The target is a 3-hydroxyacyl-[acyl-carrier-protein] dehydratase from Actinomycetes.

Target sequence: MNDLSVRAVRAAVNVLVDTDPTAETPGSRTSLHITADEPCFEGHYPGFPILPGVCVIESVHRSALATHPERATVEHRLAAIETARFLQPVYPDDVITVDMSWQRRDGAWRCRAVVGNPRGESARVRLRYEPAESTP

Starting nanobody: QVQLQESGGGLVQAGGSLRLSCAASGNIFGINAYGWYRQAPGKEREFVAGIIGSRIYYADSVKGRFTISRDNAKNTVYLQMNSLKPEDTAVYYCAAYDYSGESSYWGQGTQVTVSS

In silico complex, binder last:
């Protein structure tokens, strides 16, 4: 179920560096081209569009799922947004990068993401992933 | 919570000037974008000017006549309105936004009336 896709960033996630699950400190990197016609900009805000924080977090979430260290073995769900810090706006037509580092702790995977754009660091987001719930 | 207080509205003759102020208070950490909007009777609220980071935006109808600026020490945003016209008559609202875009805060508005 992709609950975020209805309100979400349409931009494709381009995997630049995929996770090596055998690495001691797994990392990954993606990019997204945030075009001016993204639905996220409608009404946000009239006269001076910026990408909403929920759409930045979705971009990180999609990047994390695309490069999750265990994505080939078990489905994972986003269990928590542990922190999100927004440092600079993301504007129409920006290409953003998402640099992720992964840590397994207490049966869960944590992703620390740094979102960049041509002007510097846009955001820092920490996400926690857990195996998806079994169906009855 | 963030509170916004507009001031500086009033009655002015066409061709005159006014300076609006919007003072922000409360938990203003992370507020880095401000906008001015206006609403004339019977019309929808419209964008006037905005400031976010180093970028400044104006509606076409006010370019060259209005100037937005901010004083970070006072947590205050200004709208200098010159060469006022009767069609500028409206209630002017200040809005504040965080970088996430998840939160917006609005003042109660200040009336600007431009007589011909």
């Amino acid at each position: 179920m992709n609950d975020l896709s209805v309100r979400a960033v349409r931009a494709a996630v381009n995997v630049l560096v995929d996770t090596d699950p055998t690495a001691e400190t797994p990392g990954s990197r993606t990019s997204l081209h945030i075009t001016a016609d993204e639905p996220c900009f409608e009404g946000h805000y009239p006269g001076f569009p910026i990408l909403p924080g929920v759409c930045v977090i979705e971009s990180v979430h999609r990047s994390a799922l695309a490069t999750h260290p265990e994505r080939a073995t078990v489905e994972h769900r986003l269990a928590a947004i542990e922190t999100a810090r927004f440092l600079q706006p993301v504007y129409p037509d920006d290409v953003i990068t998402v640099d992720m580092s992964w840590q397994r702790r207490d049966g869960a995977w944590r992703c620390r993401a740094v979102v960049g754009n041509p002007r510097g660091e846009s955001a820092r987001v920490r996400l926690r992933y857990e195996p998806a719930e079994s169906t009855p | 919570q963030v509170q916004l207080q507009e001031s500086g509205g009033g009655l002015v003759q066409a061709g005159g000037s006014l300076r609006l102020s919007c003072a922000a208070s409360g938990n203003i950490f992370g507020i880095n974008a401000y906008g001015w909007y206006r609403q004339a009777p019977g019309k929808e609220r419209e964008f006037v000017a905005g400031i976010i980071g180093s970028r400044i935006y104006y509606a076409d109808s006010v370019k060259g006549r209005f100037t937005i600026s901010r004083d970070n020490a006072k947590n205050t945003v200004y709208l200098q309105m010159n060469s006022l016209k009767p069609e500028d008559t409206a209630v002017y609202y200040c809005a504040a936004y965080d970088y996430s875009g998840e939160s917006s805060y609005w003042g109660q508005g200040t009336q600007v009336t431009v007589s011909s």

Every structure and every change in binding described here comes from a structure prediction model and its own scoring of the interface; nothing was measured at the bench.

## Mutant 1: Y57W

The starting design is the first baseline, and this change replaces Y57 in the nanobody's CDR2 (counting residues sequentially along the chain, not by an antibody scheme). The mutant is predicted to improve binding, so W57 is carried forward. In the starting design, Y57 rests against the target's F48. W57 keeps that contact and adds one with the target's Y91, while the binder's Y99 in CDR3 gains a contact with the target's I50. The likely reason is size: tryptophan offers a broader aromatic surface than tyrosine to a patch that is itself aromatic.

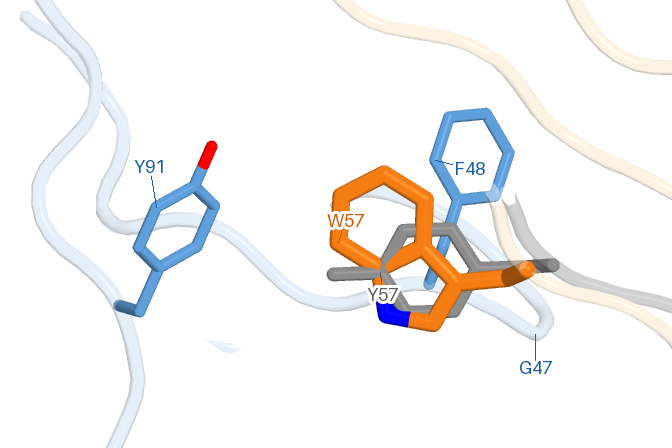
Close-up of Y57W with the target's G47, F48 and Y91; the old side chain is gray, the new one orange and the target's residues blue. Dashes in these pictures mark polar contacts in a single prediction; a bond that most other predictions lack is treated as absent in the text.

## Mutant 2: Y97M

This change swaps a CDR3 tyrosine for methionine. The mutant is less likely to bind than the baseline, by the model, and the baseline stands. Both Y97 and M97 sit against the target's Y45 and F48, so the direct contacts look preserved. Around them the picture is mixed: the binder's Y37 picks up F48, Y99 trades the target's I50 for L87, and the backbone hydrogen bond to the target's Y45 passes from D98 to G101. Methionine is greasy and flexible but has neither ring nor hydroxyl, and losing those features may be what costs it.

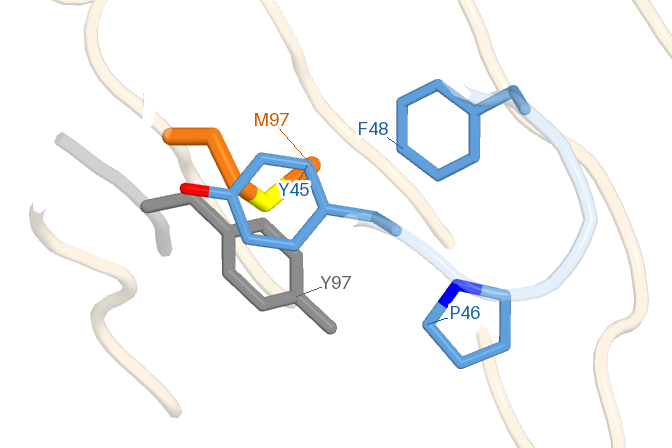
Close-up of Y97M with the target's Y45, P46 and F48.

## Mutant 3: Y97F

Here the same CDR3 tyrosine becomes phenylalanine, which removes only the hydroxyl. Predicted affinity falls, and Y97 stays in the baseline. F97 still lies against the target's Y45 and F48, just as Y97 does; the one listed loss is the contact between the binder's Y99 and the target's I50. Since the ring is retained, aromaticity alone does not seem to be enough here. The hydroxyl probably contributes something, although the predicted contacts show no hydrogen bond from it.

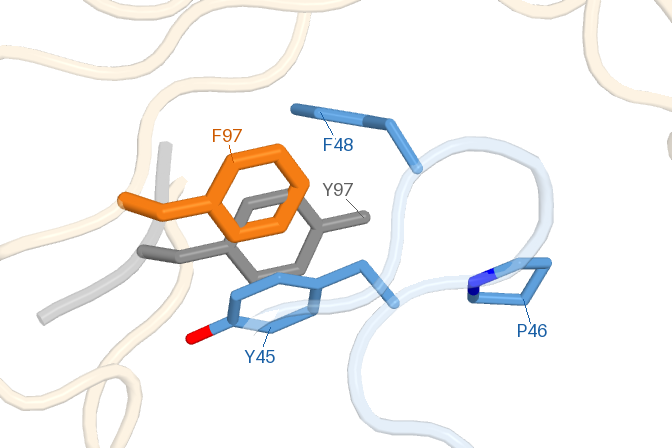
Close-up of Y97F with the target's Y45, P46 and F48.

## Mutant 4: R55L

R55, in CDR2, is replaced by leucine. The mutant is predicted to impair binding severely, and it is dropped. In the baseline, R55 lies against the target's Y91. With L55 the model no longer places the nanobody on the target with any confidence, so there are no new contacts worth reading. In the starting design R55 also sits near the target's R119, a like charge that might seem a liability, yet taking the positive charge away does not help. Leucine is shorter and uncharged, and the long, polar arginine is probably the better partner for this edge of the site.

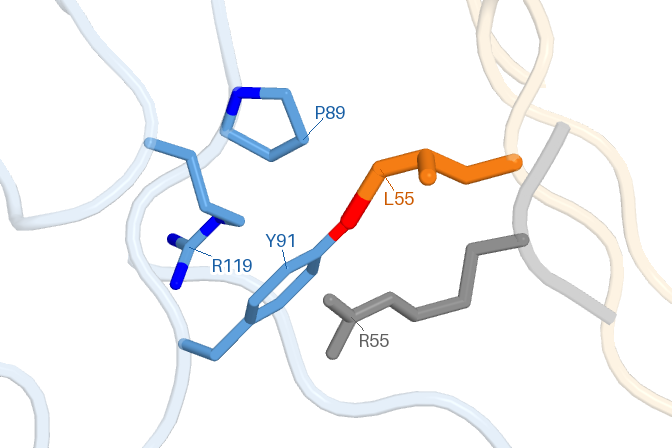
Close-up of R55L with the target's P89, Y91 and R119.

## Mutant 5: A33G

This change trims A33, in CDR1, to glycine. By the model, the mutant is far less likely to bind, and A33 is kept. The alanine's small side chain touches the target's Y45 in the baseline; with G33 the predicted complex loses its confident placement altogether. Removing a single methyl group gives up that contact and also makes the backbone more flexible. Either could matter, and the prediction cannot separate them.

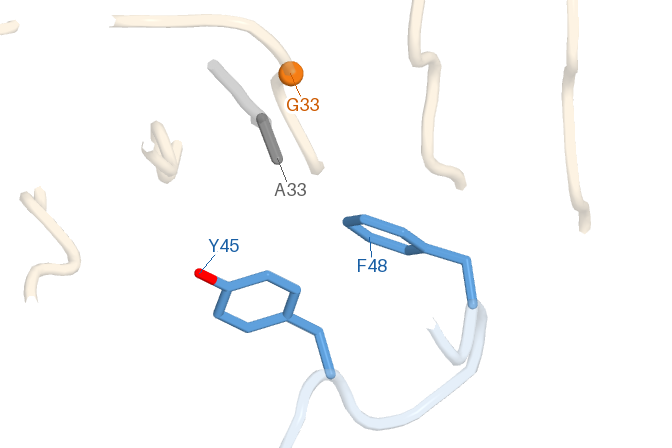
Close-up of A33G with the target's Y45 and F48.

## Mutant 6: S100D

S100, near the tip of CDR3, becomes aspartate. The mutant is predicted to impair binding, so the baseline is unchanged. S100 pairs backbone to backbone, through hydrogen bonds, with the target's G53 and V54. D100 has only glancing contact with H44, P52, G53 and V54 of the target, and the backbone pairing is no longer seen. Aspartate brings a negative charge and a little more bulk, and either may be unwelcome against this stretch of the target.

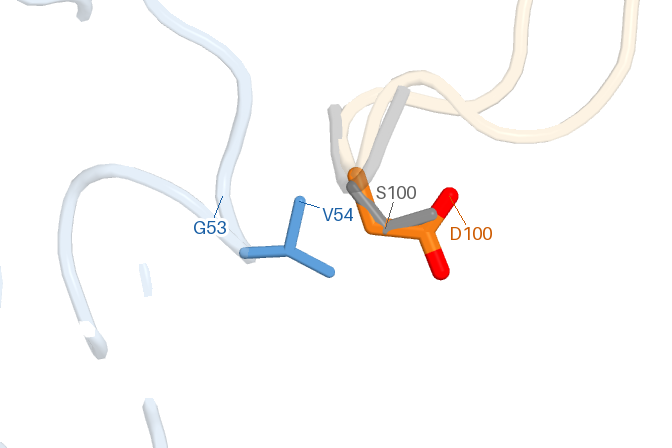
Close-up of S100D with the target's G53 and V54.

## Mutant 7: D98N

In this CDR3 change, aspartate gives way to asparagine, which is nearly the same size but has no charge. Predicted affinity falls, and D98 remains. The residue's own listed contact survives: both D98 and N98 make a backbone hydrogen bond to the target's Y45. Nearby, the binder's Y99 moves from the target's I50 to L87. The lost negative charge is the obvious chemical difference, but no contact shows what that charge was doing, so the cause remains open.

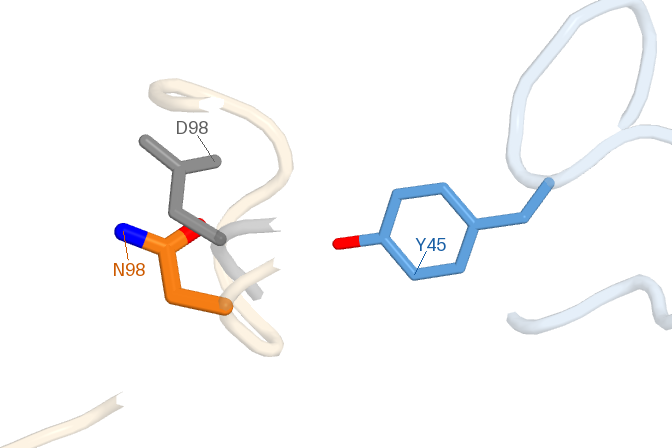
Close-up of D98N with the target's Y45.

## Mutant 8: G35Q

G35, in CDR1, is exchanged for glutamine. The mutant is predicted to bind far worse than the baseline, and is not carried forward. G35 has no side chain and only grazes the target's F48. Once Q35 is in place, the model has no trustworthy arrangement of the two proteins to offer. The simplest inference is crowding: a long polar side chain appears where there was previously none, close to an aromatic residue of the target.

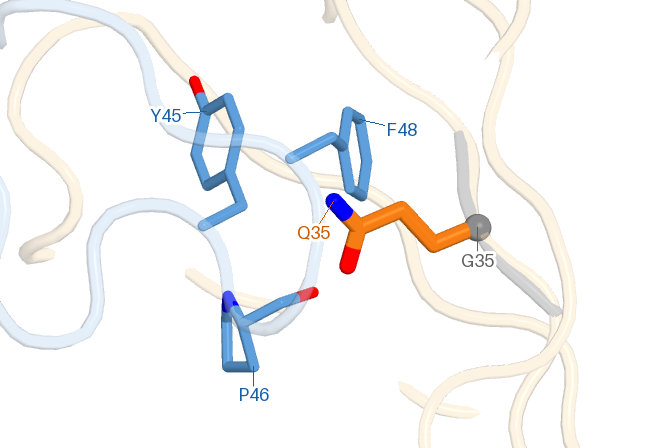
Close-up of G35Q, the variant laid onto the earlier design's pose, with the target's Y45, P46 and F48.

## Mutant 9: S100N

Position 100 in CDR3 is changed again, this time from serine to asparagine. Predicted affinity is essentially unchanged, and with no gain to bank, the baseline keeps S100. The backbone hydrogen bonds to the target's G53 and V54 are no longer listed, but N100 settles against the target's F86 instead. The comparison with S100D is useful. Asparagine and aspartate are close in size, and both lose the backbone pairing, yet only the aspartate is predicted to do harm. That points to the negative charge as the likelier problem.

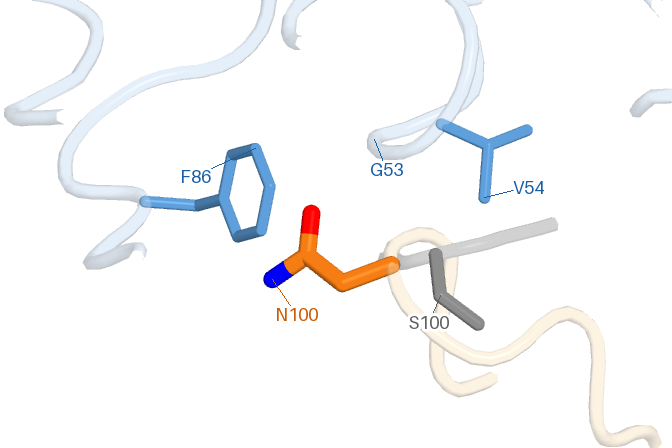
Close-up of S100N with the target's G53, V54 and F86.

## Mutant 10: Y97L

Leucine now takes the place of Y97 in CDR3. The mutant is much less likely to bind, by the model, and the tyrosine stays. In the baseline, Y97 rests on the target's Y45 and F48; with L97, no reliable placement of the nanobody emerges. Leucine is hydrophobic but smaller than tyrosine and lacks its aromatic ring, so it probably fills the space beside those two aromatic residues poorly.

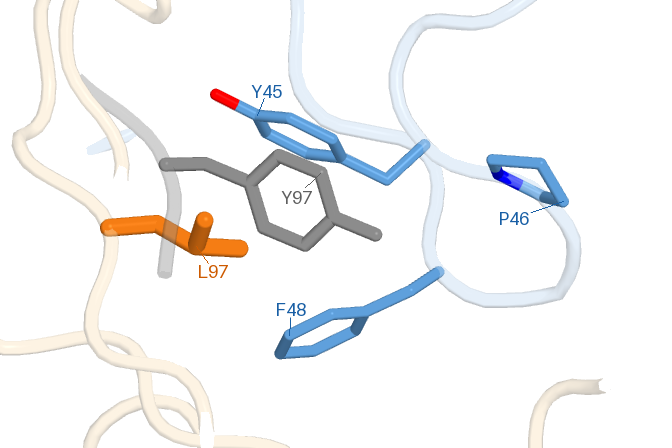
Close-up of Y97L with the target's Y45, P46 and F48.

## Mutant 11: Y97H

This change puts histidine at position 97, a ring that is smaller and more polar than tyrosine's. It is predicted to impair binding, and the baseline holds. H97 still contacts the target's Y45 and F48, but the binder's framework residue Y37 loses its contact with the target's P46. Histidine's smaller, more polar ring may simply be a weaker match for an aromatic pair than the larger phenol of tyrosine.

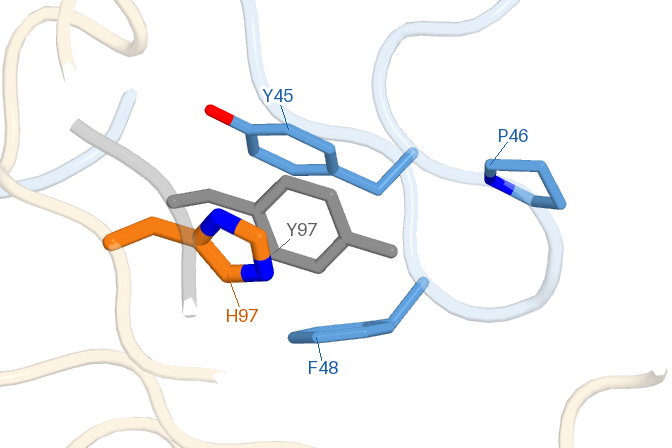
Close-up of Y97H with the target's Y45, P46 and F48.

## Mutant 12: R55V

R55 in CDR2 is changed to valine, which is short, branched and uncharged. Predicted affinity drops sharply, and R55 is retained. The baseline arginine's contact with the target's Y91 has no dependable counterpart, because the model cannot settle on a pose for the V55 version. The result matches R55L: two uncharged, hydrophobic replacements both fail badly in the prediction, which suggests that arginine's length, its polarity or both are needed here.

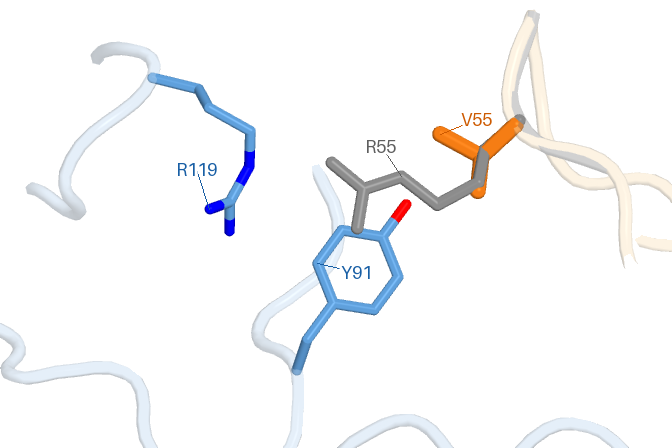
Close-up of R55V, the variant laid onto the earlier design's pose, with the target's Y91 and R119.

## Mutant 13: I52R

I52, in CDR2, becomes arginine. The mutant is less likely to bind, by the model, and is set aside. I52 sits against the target's I50, and R52 keeps that contact, but the binder's Y99 loses its own contact with I50. A large, charged side chain is an awkward neighbor for a hydrophobic isoleucine, which may account for the decline.

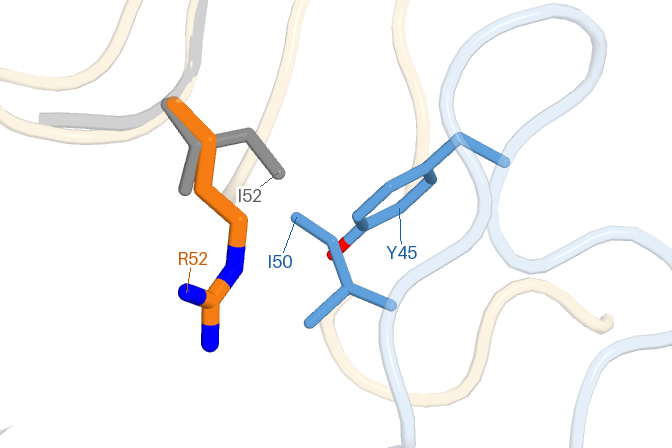
Close-up of I52R, the old binder laid onto the new pose, with the target's Y45 and I50.

## Mutant 14: I52T

The same CDR2 isoleucine is now changed to threonine, which is smaller and carries a hydroxyl. The mutant is predicted to improve binding by a large margin, and T52 joins W57 in the baseline. Where I52 touched the target's I50, T52 sits against P89 and forms a hydrogen bond to Y91. The binder's S54, also in CDR2, gains a hydrogen bond to Y91 as well. A compact, uncharged polar side chain seems to suit this spot, offering hydrogen bonding without the bulk or charge of arginine.

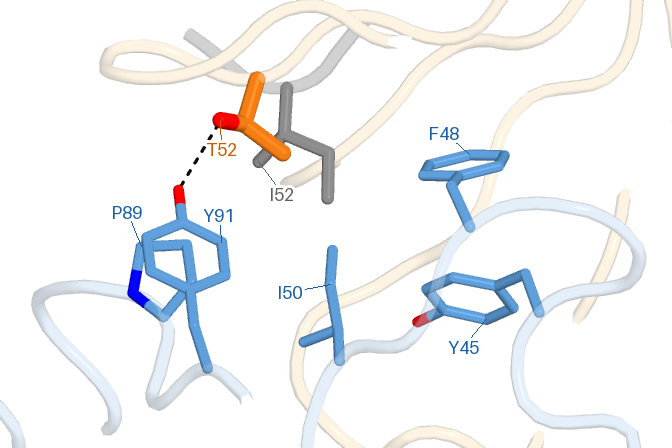
Close-up of I52T with the target's Y45, F48, I50, P89 and Y91.

## Mutant 15: Y97M, with T52 in place

Methionine at CDR3 position 97 is tried once more, now on a baseline that carries both W57 and T52. Again it is predicted to impair binding, and Y97 is kept. M97 holds on to the target's Y45 and F48. Elsewhere the binder's Y37 gains F48, F47 gains P46, and S100 gains a backbone pairing with G53, while A33 loses F48. Those gains do not offset the decline, and the contacts do not explain why; the missing ring and hydroxyl remain the plausible cause.

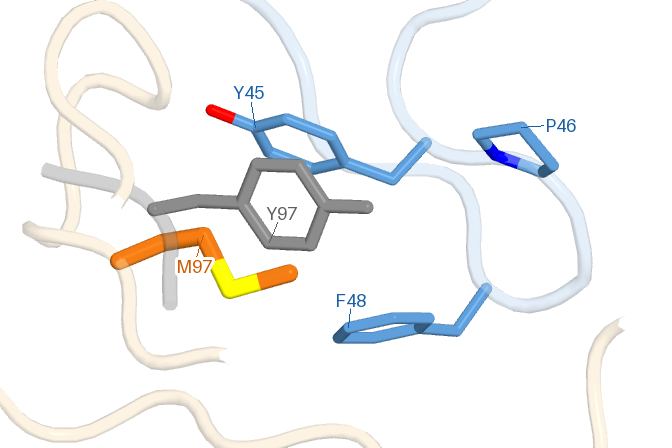
Close-up of Y97M with the target's Y45, P46 and F48.

## The final design

The overall best is the starting nanobody with Y57W + I52T. It is predicted to bind far better than the start, though the model is only moderately confident in the interface.

Final design: QVQLQESGGGLVQAGGSLRLSCAASGNIFGINAYGWYRQAPGKEREFVAGITGSRIWYADSVKGRFTISRDNAKNTVYLQMNSLKPEDTAVYYCAAYDYSGESSYWGQGTQVTVSS

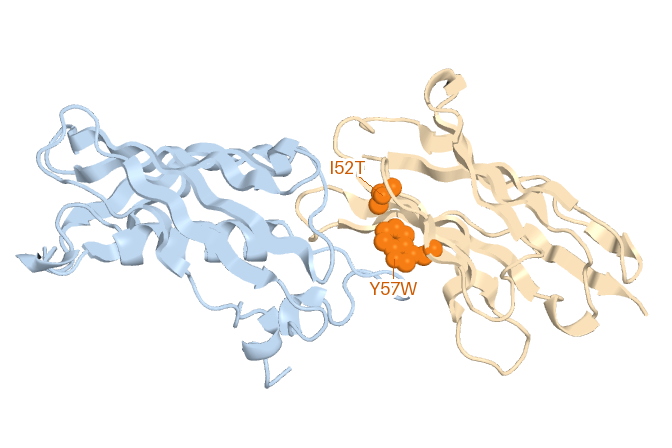
The whole final complex, with the target pale blue, the binder pale orange and the side chains that differ from the start shown as orange spheres.

## What this target wants from a binder

The predictions favor a nanobody that meets the target's aromatic and proline-rich loops with aromatic side chains, and its Y91 with polar groups from CDR2. At position 57, a broad aromatic works, with tryptophan preferred to tyrosine. At position 52, small and polar is best: threonine outdoes isoleucine, while a bulky charged arginine is a step back. Position 55 should stay arginine, since neither leucine nor valine is tolerated, despite the target's nearby R119.

In CDR3, position 97 calls for tyrosine itself. Phenylalanine, histidine and methionine are all predicted to be worse, and leucine much worse, so neither a ring nor greasiness is sufficient alone. Position 98 favors aspartate over asparagine, for reasons the contacts leave unclear. Position 100 accepts serine or asparagine, but a negative charge there is best avoided.

In CDR1, the predictions favor leaving A33 and G35 alone, though each rests on a single replacement: glycine was too little at 33, and glutamine probably too much at 35. Framework residues Y37 and F47 also touch the target's P46 to F48 loop in the final model, but neither was varied, so their importance is untested.